Scientist: The target is Cytospin-A, possibly just one domain of it, and the site spans helices and neighbouring loops.

The target sequence is: SQKIDITNFSSSWNDGLAFCAVLHTYLPAHIPYQELGSQDKRRNFTLAFQAAESVGIKCTLDLNEMAHTERPDWQSVMTYVTAIYKYFET

Our starting template, a 67-residue minibinder, is: MMTLDEKIESYTPKLREKYDEQKRIWKFAIRRANPDESEEEIEEKLEKMLKNPESEEIYLSMLKAYQ

Here is the predicted structure of the unmutated complex.
């Protein structure tokens, strides 16, 4: 089991694992979460963004920007997480 | 010095409702990332997140967006 320490909407999300963790509970077939690690950020973001797109959640984040930023824009991250929440939890 | 919770309580019911929704979204993210943790552990993580300096920036952004 992987543990994700989410303490903000910026650096906590910079390796893509948090997005994968959240989405894999709804879409387990899309995200092989048990195999993922923080080292392959682009794979993590790709899996998460593609899983969300498969159910119609538009990706508002840029993969290249996210993969190269240690402190992504918190507003952008929060917007995307909110879209996931609203799709699955409302 | 006021905490984020205290600042929210001094504002209108509409802003309070928005903040409560934001807390639900934060708790949602924590819970989904940690599916094996108890509700008590999830609440402790949320409390730490609410004390994070970024929380005030998010709060101020909600004020701007709520117009």
């Amino acid at each position: 089991s992987q543990k994700i320490d989410i303490t903000n909407f910026s650096s906590s999300w910079n390796d893509g694992l948090a997005f994968c963790a959240v989405l894999h509970t709804y879409l387990p077939a899309h995200i092989p979460y048990q195999e993922l690690g923080s080292q392959d950020k682009r794979r993590n973001f790709t899996l998460a963004f593609q899983a969300a797109e498969s159910v119609g959640i538009k990706c508002t984040l840029d993969l290249n920007e996210m993969a190269h930023t240690e402190r992504p824009d918190w507003q952008s991250v929060m917007t995307y997480v909110t879209a996931i929440y609203k799709y699955f939890e409302t | 010095m006021m905490t984020l919770d205290e600042k929210i309580e001094s504002y209108t019911p509409k802003l309070r409702e928005k903040y409560d929704e934001q807390k639900r979204i934060w708790k949602f993210a924590i819970r989904r990332a940690n599916p094996d943790e108890s509700e008590e552990e999830i609440e402790e993580k949320l409390e730490k997140m609410l004390k994070n300096p970024e929380s005030e920036e998010i709060y101020l952004s909600m004020l701007k967006a709520y117009q």

Colleague: All the structures and binding outcomes here are computed; none has been measured.

Scientist: The first trial changes binder Ile58, which rests against target Trp74, to Asp. Is it predicted to be a poorer binder than the template?

Colleague: No, an equivalent one, so the template stays. Asp still meets Trp74, suggesting that this contact needn't be hydrophobic.

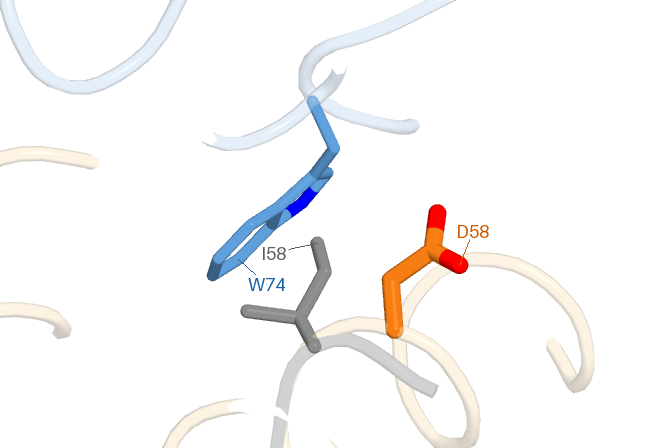
Ile58 to Asp is shown beside target Trp74, with the old side chain gray, the new one orange and target residues blue. Here and below, any dashes link polar atoms that lie close in one sampled model; the discussion ignores those that don't recur across predictions.

Scientist: Now Ile58 to Asp comes with Met49 to Phe and Ser61 to Asp. Met49 touches target Thr7, Asn8 and Phe9; Ser61 touches target Trp74 and hydrogen-bonds to Gln75. Is predicted binding stronger or weaker?

Colleague: Neither, so none is kept. Phe49 adds target Ile6 and Asp58 hydrogen-bonds to Trp74, but Asp61 loses its contacts. Gains and losses may cancel.

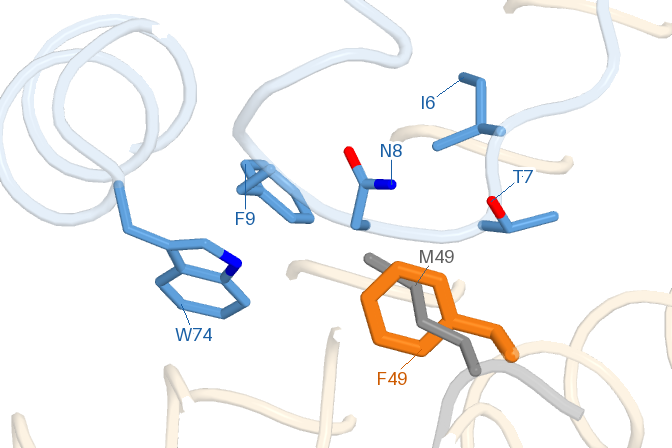
Met49 to Phe is shown with target Ile6, Thr7, Asn8, Phe9 and Trp74.

Scientist: Suppose Met49 to Phe comes instead with Leu15 to Ala and Tyr19 to Phe, two positions without lasting target contact. Does modelled binding get worse or better?

Colleague: Better, most likely, and this becomes the template. Phe49 and binder Ile30 reach target Ile6 as binder Ala33 leaves it, and binder Trp26 gains target Trp13 and Met78. Fuller hydrophobic packing may help, but no single change can take the credit.

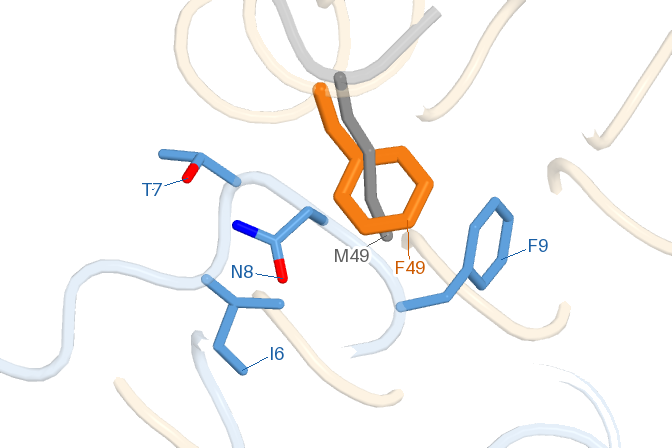
Met49 to Phe is shown against target Ile6 through Phe9.

Scientist: I'm tempted to drop the combination of Arg24 to Asn, Phe28 to Met and Ala29 to Leu. On the target, Arg24 grazes Tyr85, Ala29 touches Trp13, and Phe28 lies among Val22, Tyr26, Ile84, Tyr85 and Glu89. Would I miss a predicted improvement?

Colleague: No, drop it; predicted binding declines. Met28 keeps only Tyr85 and Glu89, while Leu29 trades Trp13 for target Val22 and Val81. Losing the ring or crowding position 29 could be responsible.

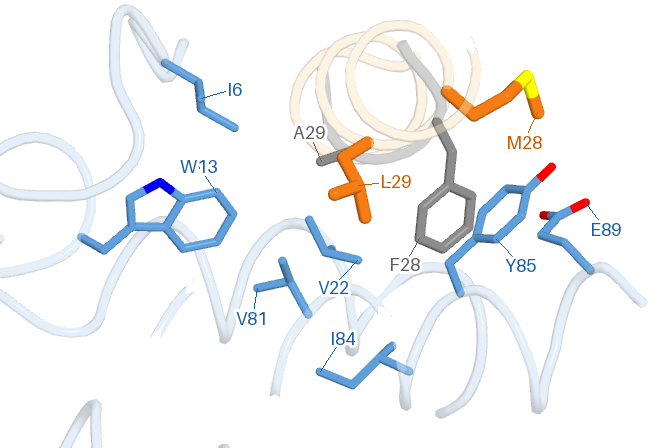
Phe28 to Met and Ala29 to Leu are shown with target Trp13, Val22, Val81, Tyr85 and Glu89.

Scientist: Glu54, salt-bridged to target Arg71, becomes Asp. Is that a poorer binder in the predictions?

Colleague: Yes, a poorer one. Asp only brushes target Asn8. It has the same charge but is probably too short for the bridge.

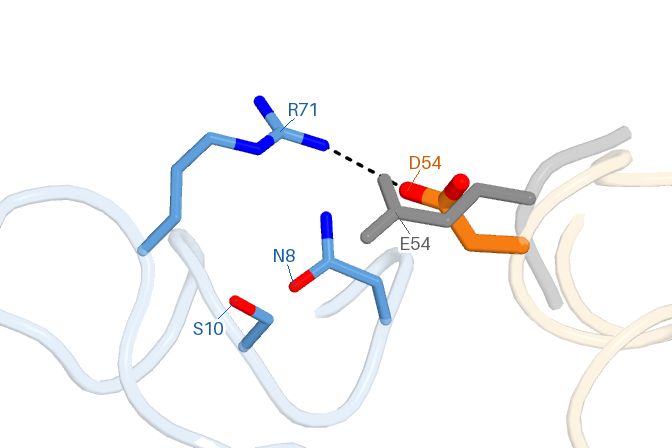
Glu54 to Asp is shown with target Asn8, Ser10 and Arg71.

Scientist: Take Ile58 to Asp on the present template, where Ile touches target Phe9 and Trp74. Stronger or weaker, as modelled?

Colleague: Stronger, and it joins the template. Asp keeps Trp74, while binder Ile25, Phe28 and Glu54 gain target Met78, Val81 and Asn8, respectively. Since this change is neutral in the starting design, its benefit seems to depend on the surrounding sequence.

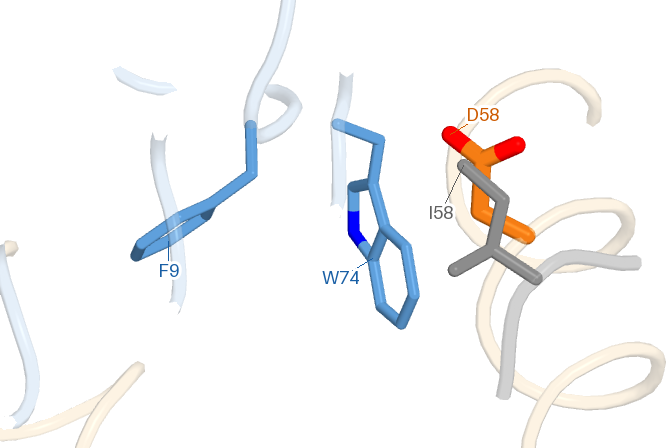
Ile58 to Asp is shown with target Phe9 and Trp74.

Scientist: Does predicted binding get worse or better with Ala29 to Leu alone, beside target Trp13?

Colleague: Far worse, most likely. Leu reaches target Phe9, Trp13 and Val81, but binder Ile25 and Trp26 lose target Met78, and binder Phe28 loses Val81. The extra bulk probably props the helix away.

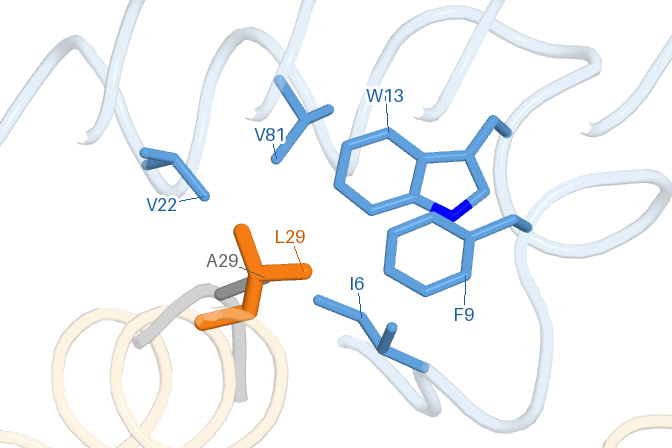
Ala29 to Leu is shown among target Phe9, Trp13 and Val81.

Scientist: Glu54 now touches target Asn8 as well as Arg71. Would skipping Glu54 to Ala mean missing a predicted gain?

Colleague: No, computed binding declines. Ala holds neither partner, which again suggests that the position needs reach as well as charge.

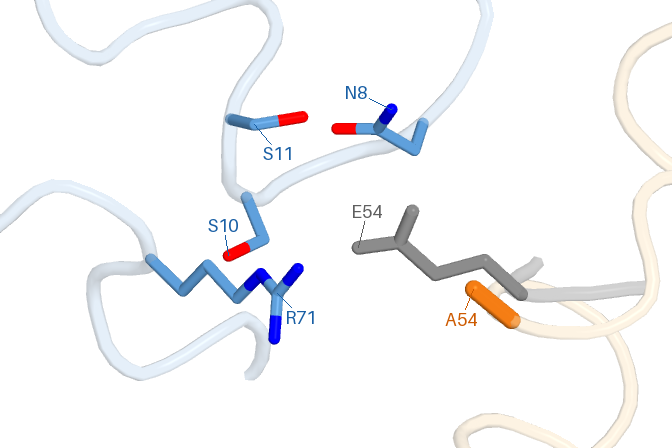
Glu54 to Ala is shown with target Asn8, Ser10, Ser11 and Arg71.

Scientist: Here Glu54 to Ser accompanies Ile25 to Val and Arg32 to Val. Ile25 sits on target Met78, Val81, Thr82 and Tyr85; Arg32 lies along target Val22 and Tyr26 and hydrogen-bonds to Thr25. Should we expect a poorer binder?

Colleague: Yes, the prediction is far poorer. Val25 keeps its partners, but Val32 loses Tyr26 and Thr25, and Ser54 disengages. The lost polar contacts are plausible causes, though the changes aren't separated.

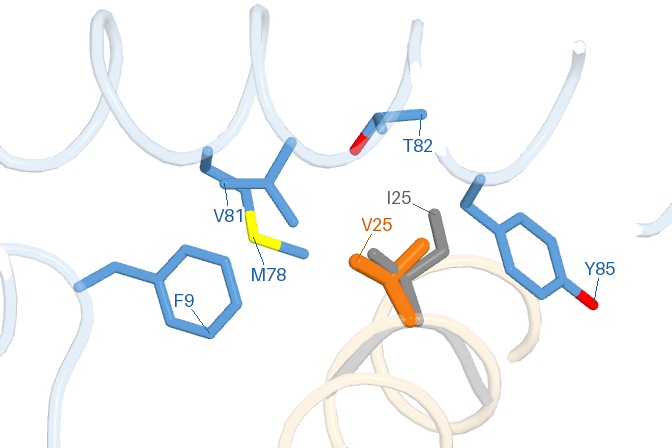
Ile25 to Val is shown with target Met78, Val81, Thr82 and Tyr85.

Scientist: Arg24, currently without a stable target partner, becomes Glu. Is that predicted to be stronger or weaker?

Colleague: Neither, so Arg stays. Glu touches and hydrogen-bonds to target Tyr85, perhaps only repaying the cost of shedding water.

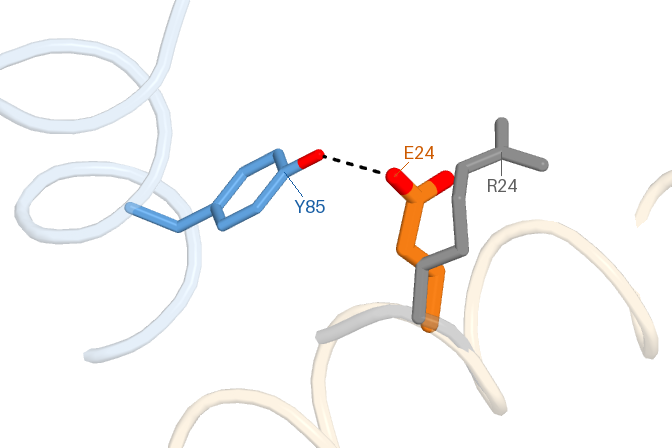
Arg24 to Glu is shown beside target Tyr85.

Scientist: Consider Gln22 to Asp, Arg24 to Phe and Arg32 to Trp together. Gln22 touches target Met78; the arginines are as before. Is modelled binding worse or better?

Colleague: Much worse, most likely. Asp22 keeps Met78 and both new rings reach target Tyr85, but binder Phe28 loses target Val22, Tyr26 and Val81. The added rings may displace it.

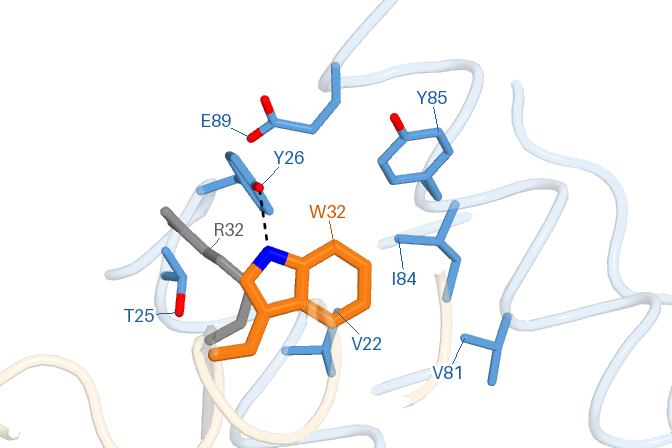
Arg32 to Trp is shown with target Val22, Thr25, Tyr26 and Tyr85.

Scientist: Asn52 hydrogen-bonds to the backbone of target Thr7. If I drop Asn52 to Gln, do I lose a predicted improvement?

Colleague: No, binding is expected to weaken. Gln touches Thr7 without that bond, its longer side chain probably misplacing the amide.

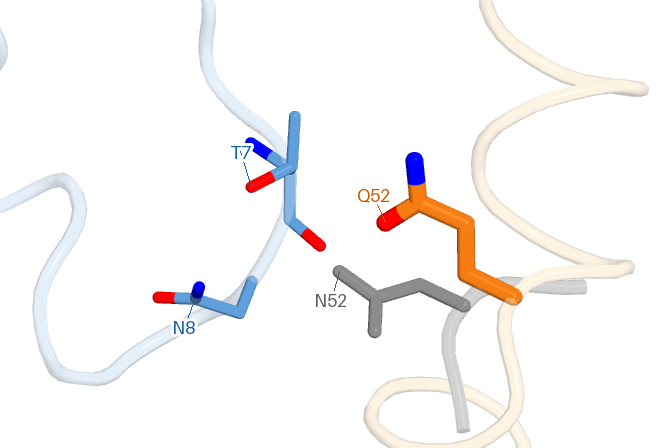
Asn52 to Gln is shown with target Thr7 and Asn8.

Scientist: Glu21 has no persistent target contact. Is Glu21 to Ala a poorer binder, as computed?

Colleague: Yes, poorer. Ala makes no contact either, so the contacts don't explain it.

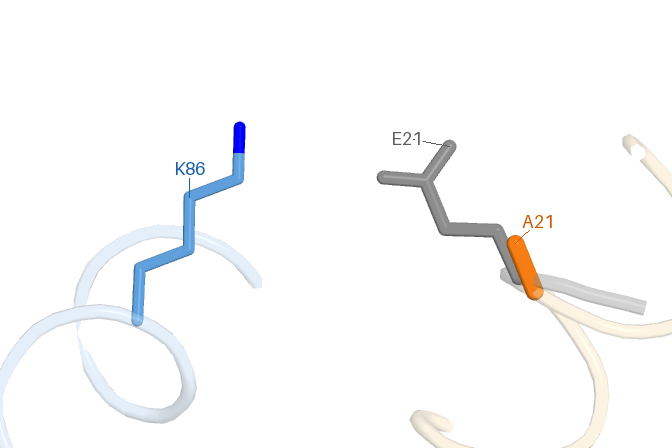
Glu21 to Ala is shown with target Lys86.

Scientist: Glu37, in a loop that grazes target Lys3, becomes Lys. Which fits the prediction, stronger or weaker?

Colleague: Stronger, and it enters the template. Lys37 has no firm partner, but binder Asn34 hydrogen-bonds to target Gln2 and binder Lys48 meets target Thr7, while Glu54 loses its salt bridge. Any benefit is presumably indirect.

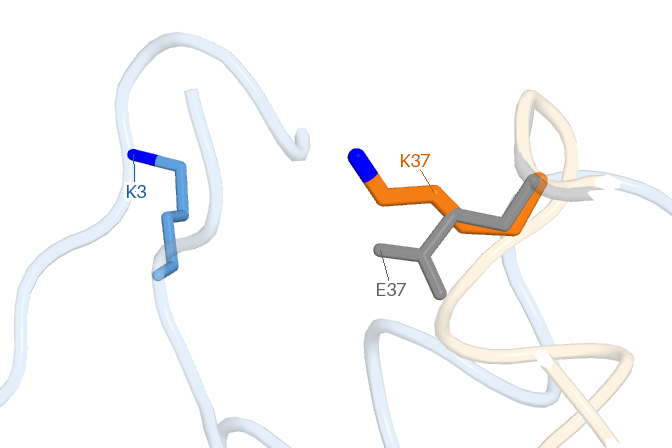
Glu37 to Lys is shown with target Lys3.

Scientist: Ser61 now only skims target Trp74. Does Ser61 to Asp alone make predicted binding worse or better?

Colleague: Far worse, most likely. Asp finds no partner, and binder Arg32 loses its bond to target Thr25, although Glu54 regains its bridge. An unpaired charge may be costly here, but the earlier combination tolerates it, so context seems to matter.

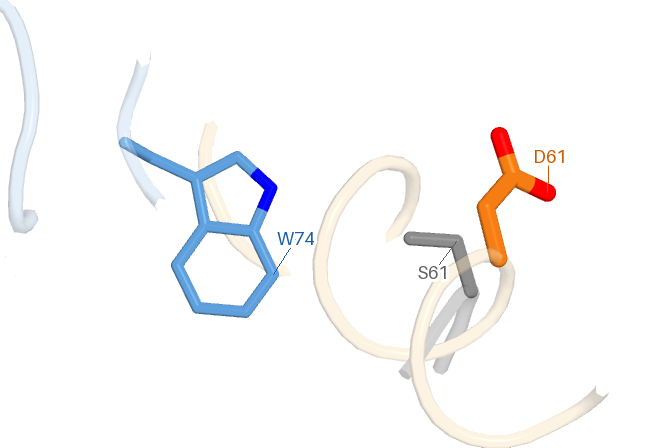
Ser61 to Asp is shown beside target Trp74.

Scientist: I'm tempted to drop Ile8 to Leu, in the binder's first helix, away from the target. Would I miss a predicted gain?

Colleague: Yes, keep it in the template; it is predicted to bind better. Leu stays clear of the target too, but binder Glu54 gains a hydrogen bond to target Ser10 and the bridge to Arg71. Altered packing within the binder might be why.

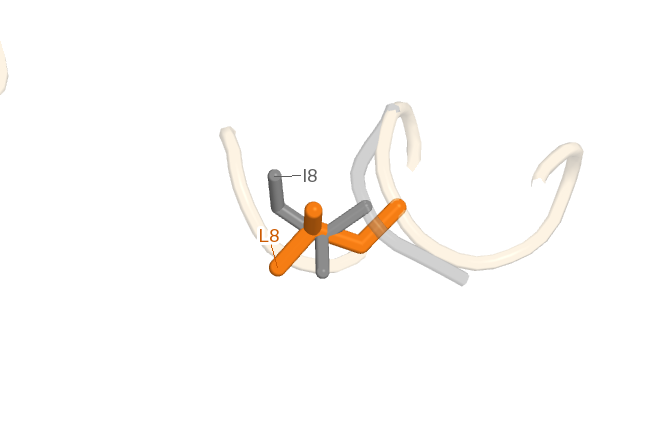
Ile8 to Leu is shown with no target residue close enough to draw.

Scientist: Lys45, lightly touching target Asp5, becomes Glu. Is that modelled as a poorer binder?

Colleague: Yes, far poorer. Glu puts a negative charge near Asp5, and binder Asn52 and Glu54 lose hydrogen bonds to target Thr7 and Ser11. Repulsion probably disturbs the fit along that loop.

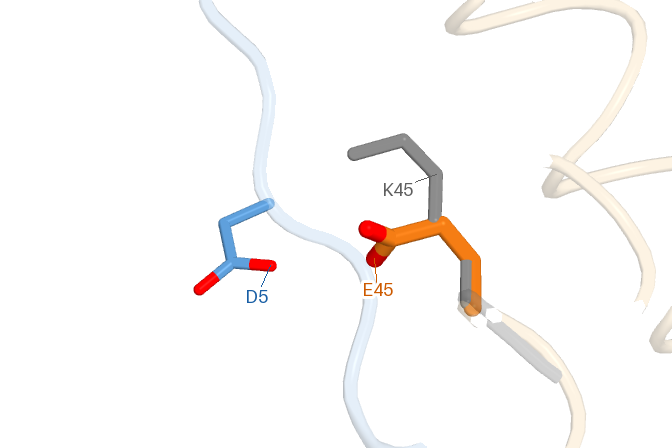
Lys45 to Glu is shown beside target Asp5.

Scientist: Which design comes out best overall?

Colleague: The one carrying Ile8 to Leu, Leu15 to Ala, Tyr19 to Phe, Glu37 to Lys, Met49 to Phe and Ile58 to Asp. It is predicted to bind far better than the start, with a confidently modelled interface.

Its sequence is: MMTLDEKLESYTPKAREKFDEQKRIWKFAIRRANPDKSEEEIEEKLEKFLKNPESEEDYLSMLKAYQ

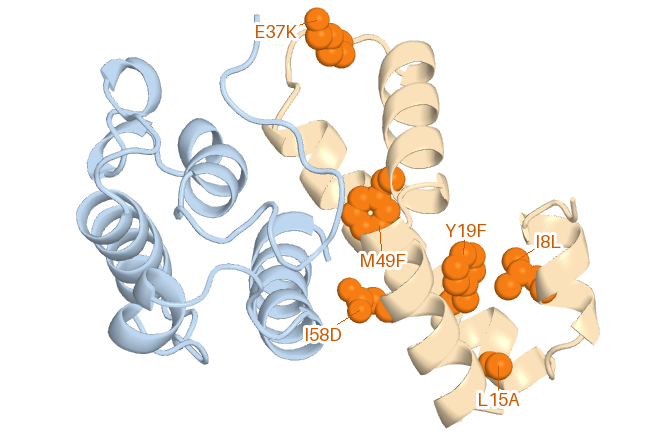
The final complex shows the target in pale blue, the binder in pale orange and side chains that differ from the start as orange spheres.

Scientist: So what does this target want from a binder?

Colleague: The predictions favor a hydrophobic face on the binder's second helix, with Ile25, Trp26 and Phe28 covering target Phe9, Val22, Tyr26, Met78, Val81 and Tyr85. Beside them, a small Ala29 fits against target Trp13, and Arg32 supplies both packing and a hydrogen bond.

Along the target loop from Ile6 to Ser11, they favor a large hydrophobic residue at binder position 49, the short amide of Asn52, and Glu54, an acid long enough to reach target Arg71 too. Asp58 suits target Trp74 in this background.

They disfavor crowding around binder Phe28, shortening Glu54, lengthening Asn52, and acids at position 45 or, depending on context, 61. Binder positions 8, 21 and 37 show that predicted binding can also turn on residues outside the direct contacts.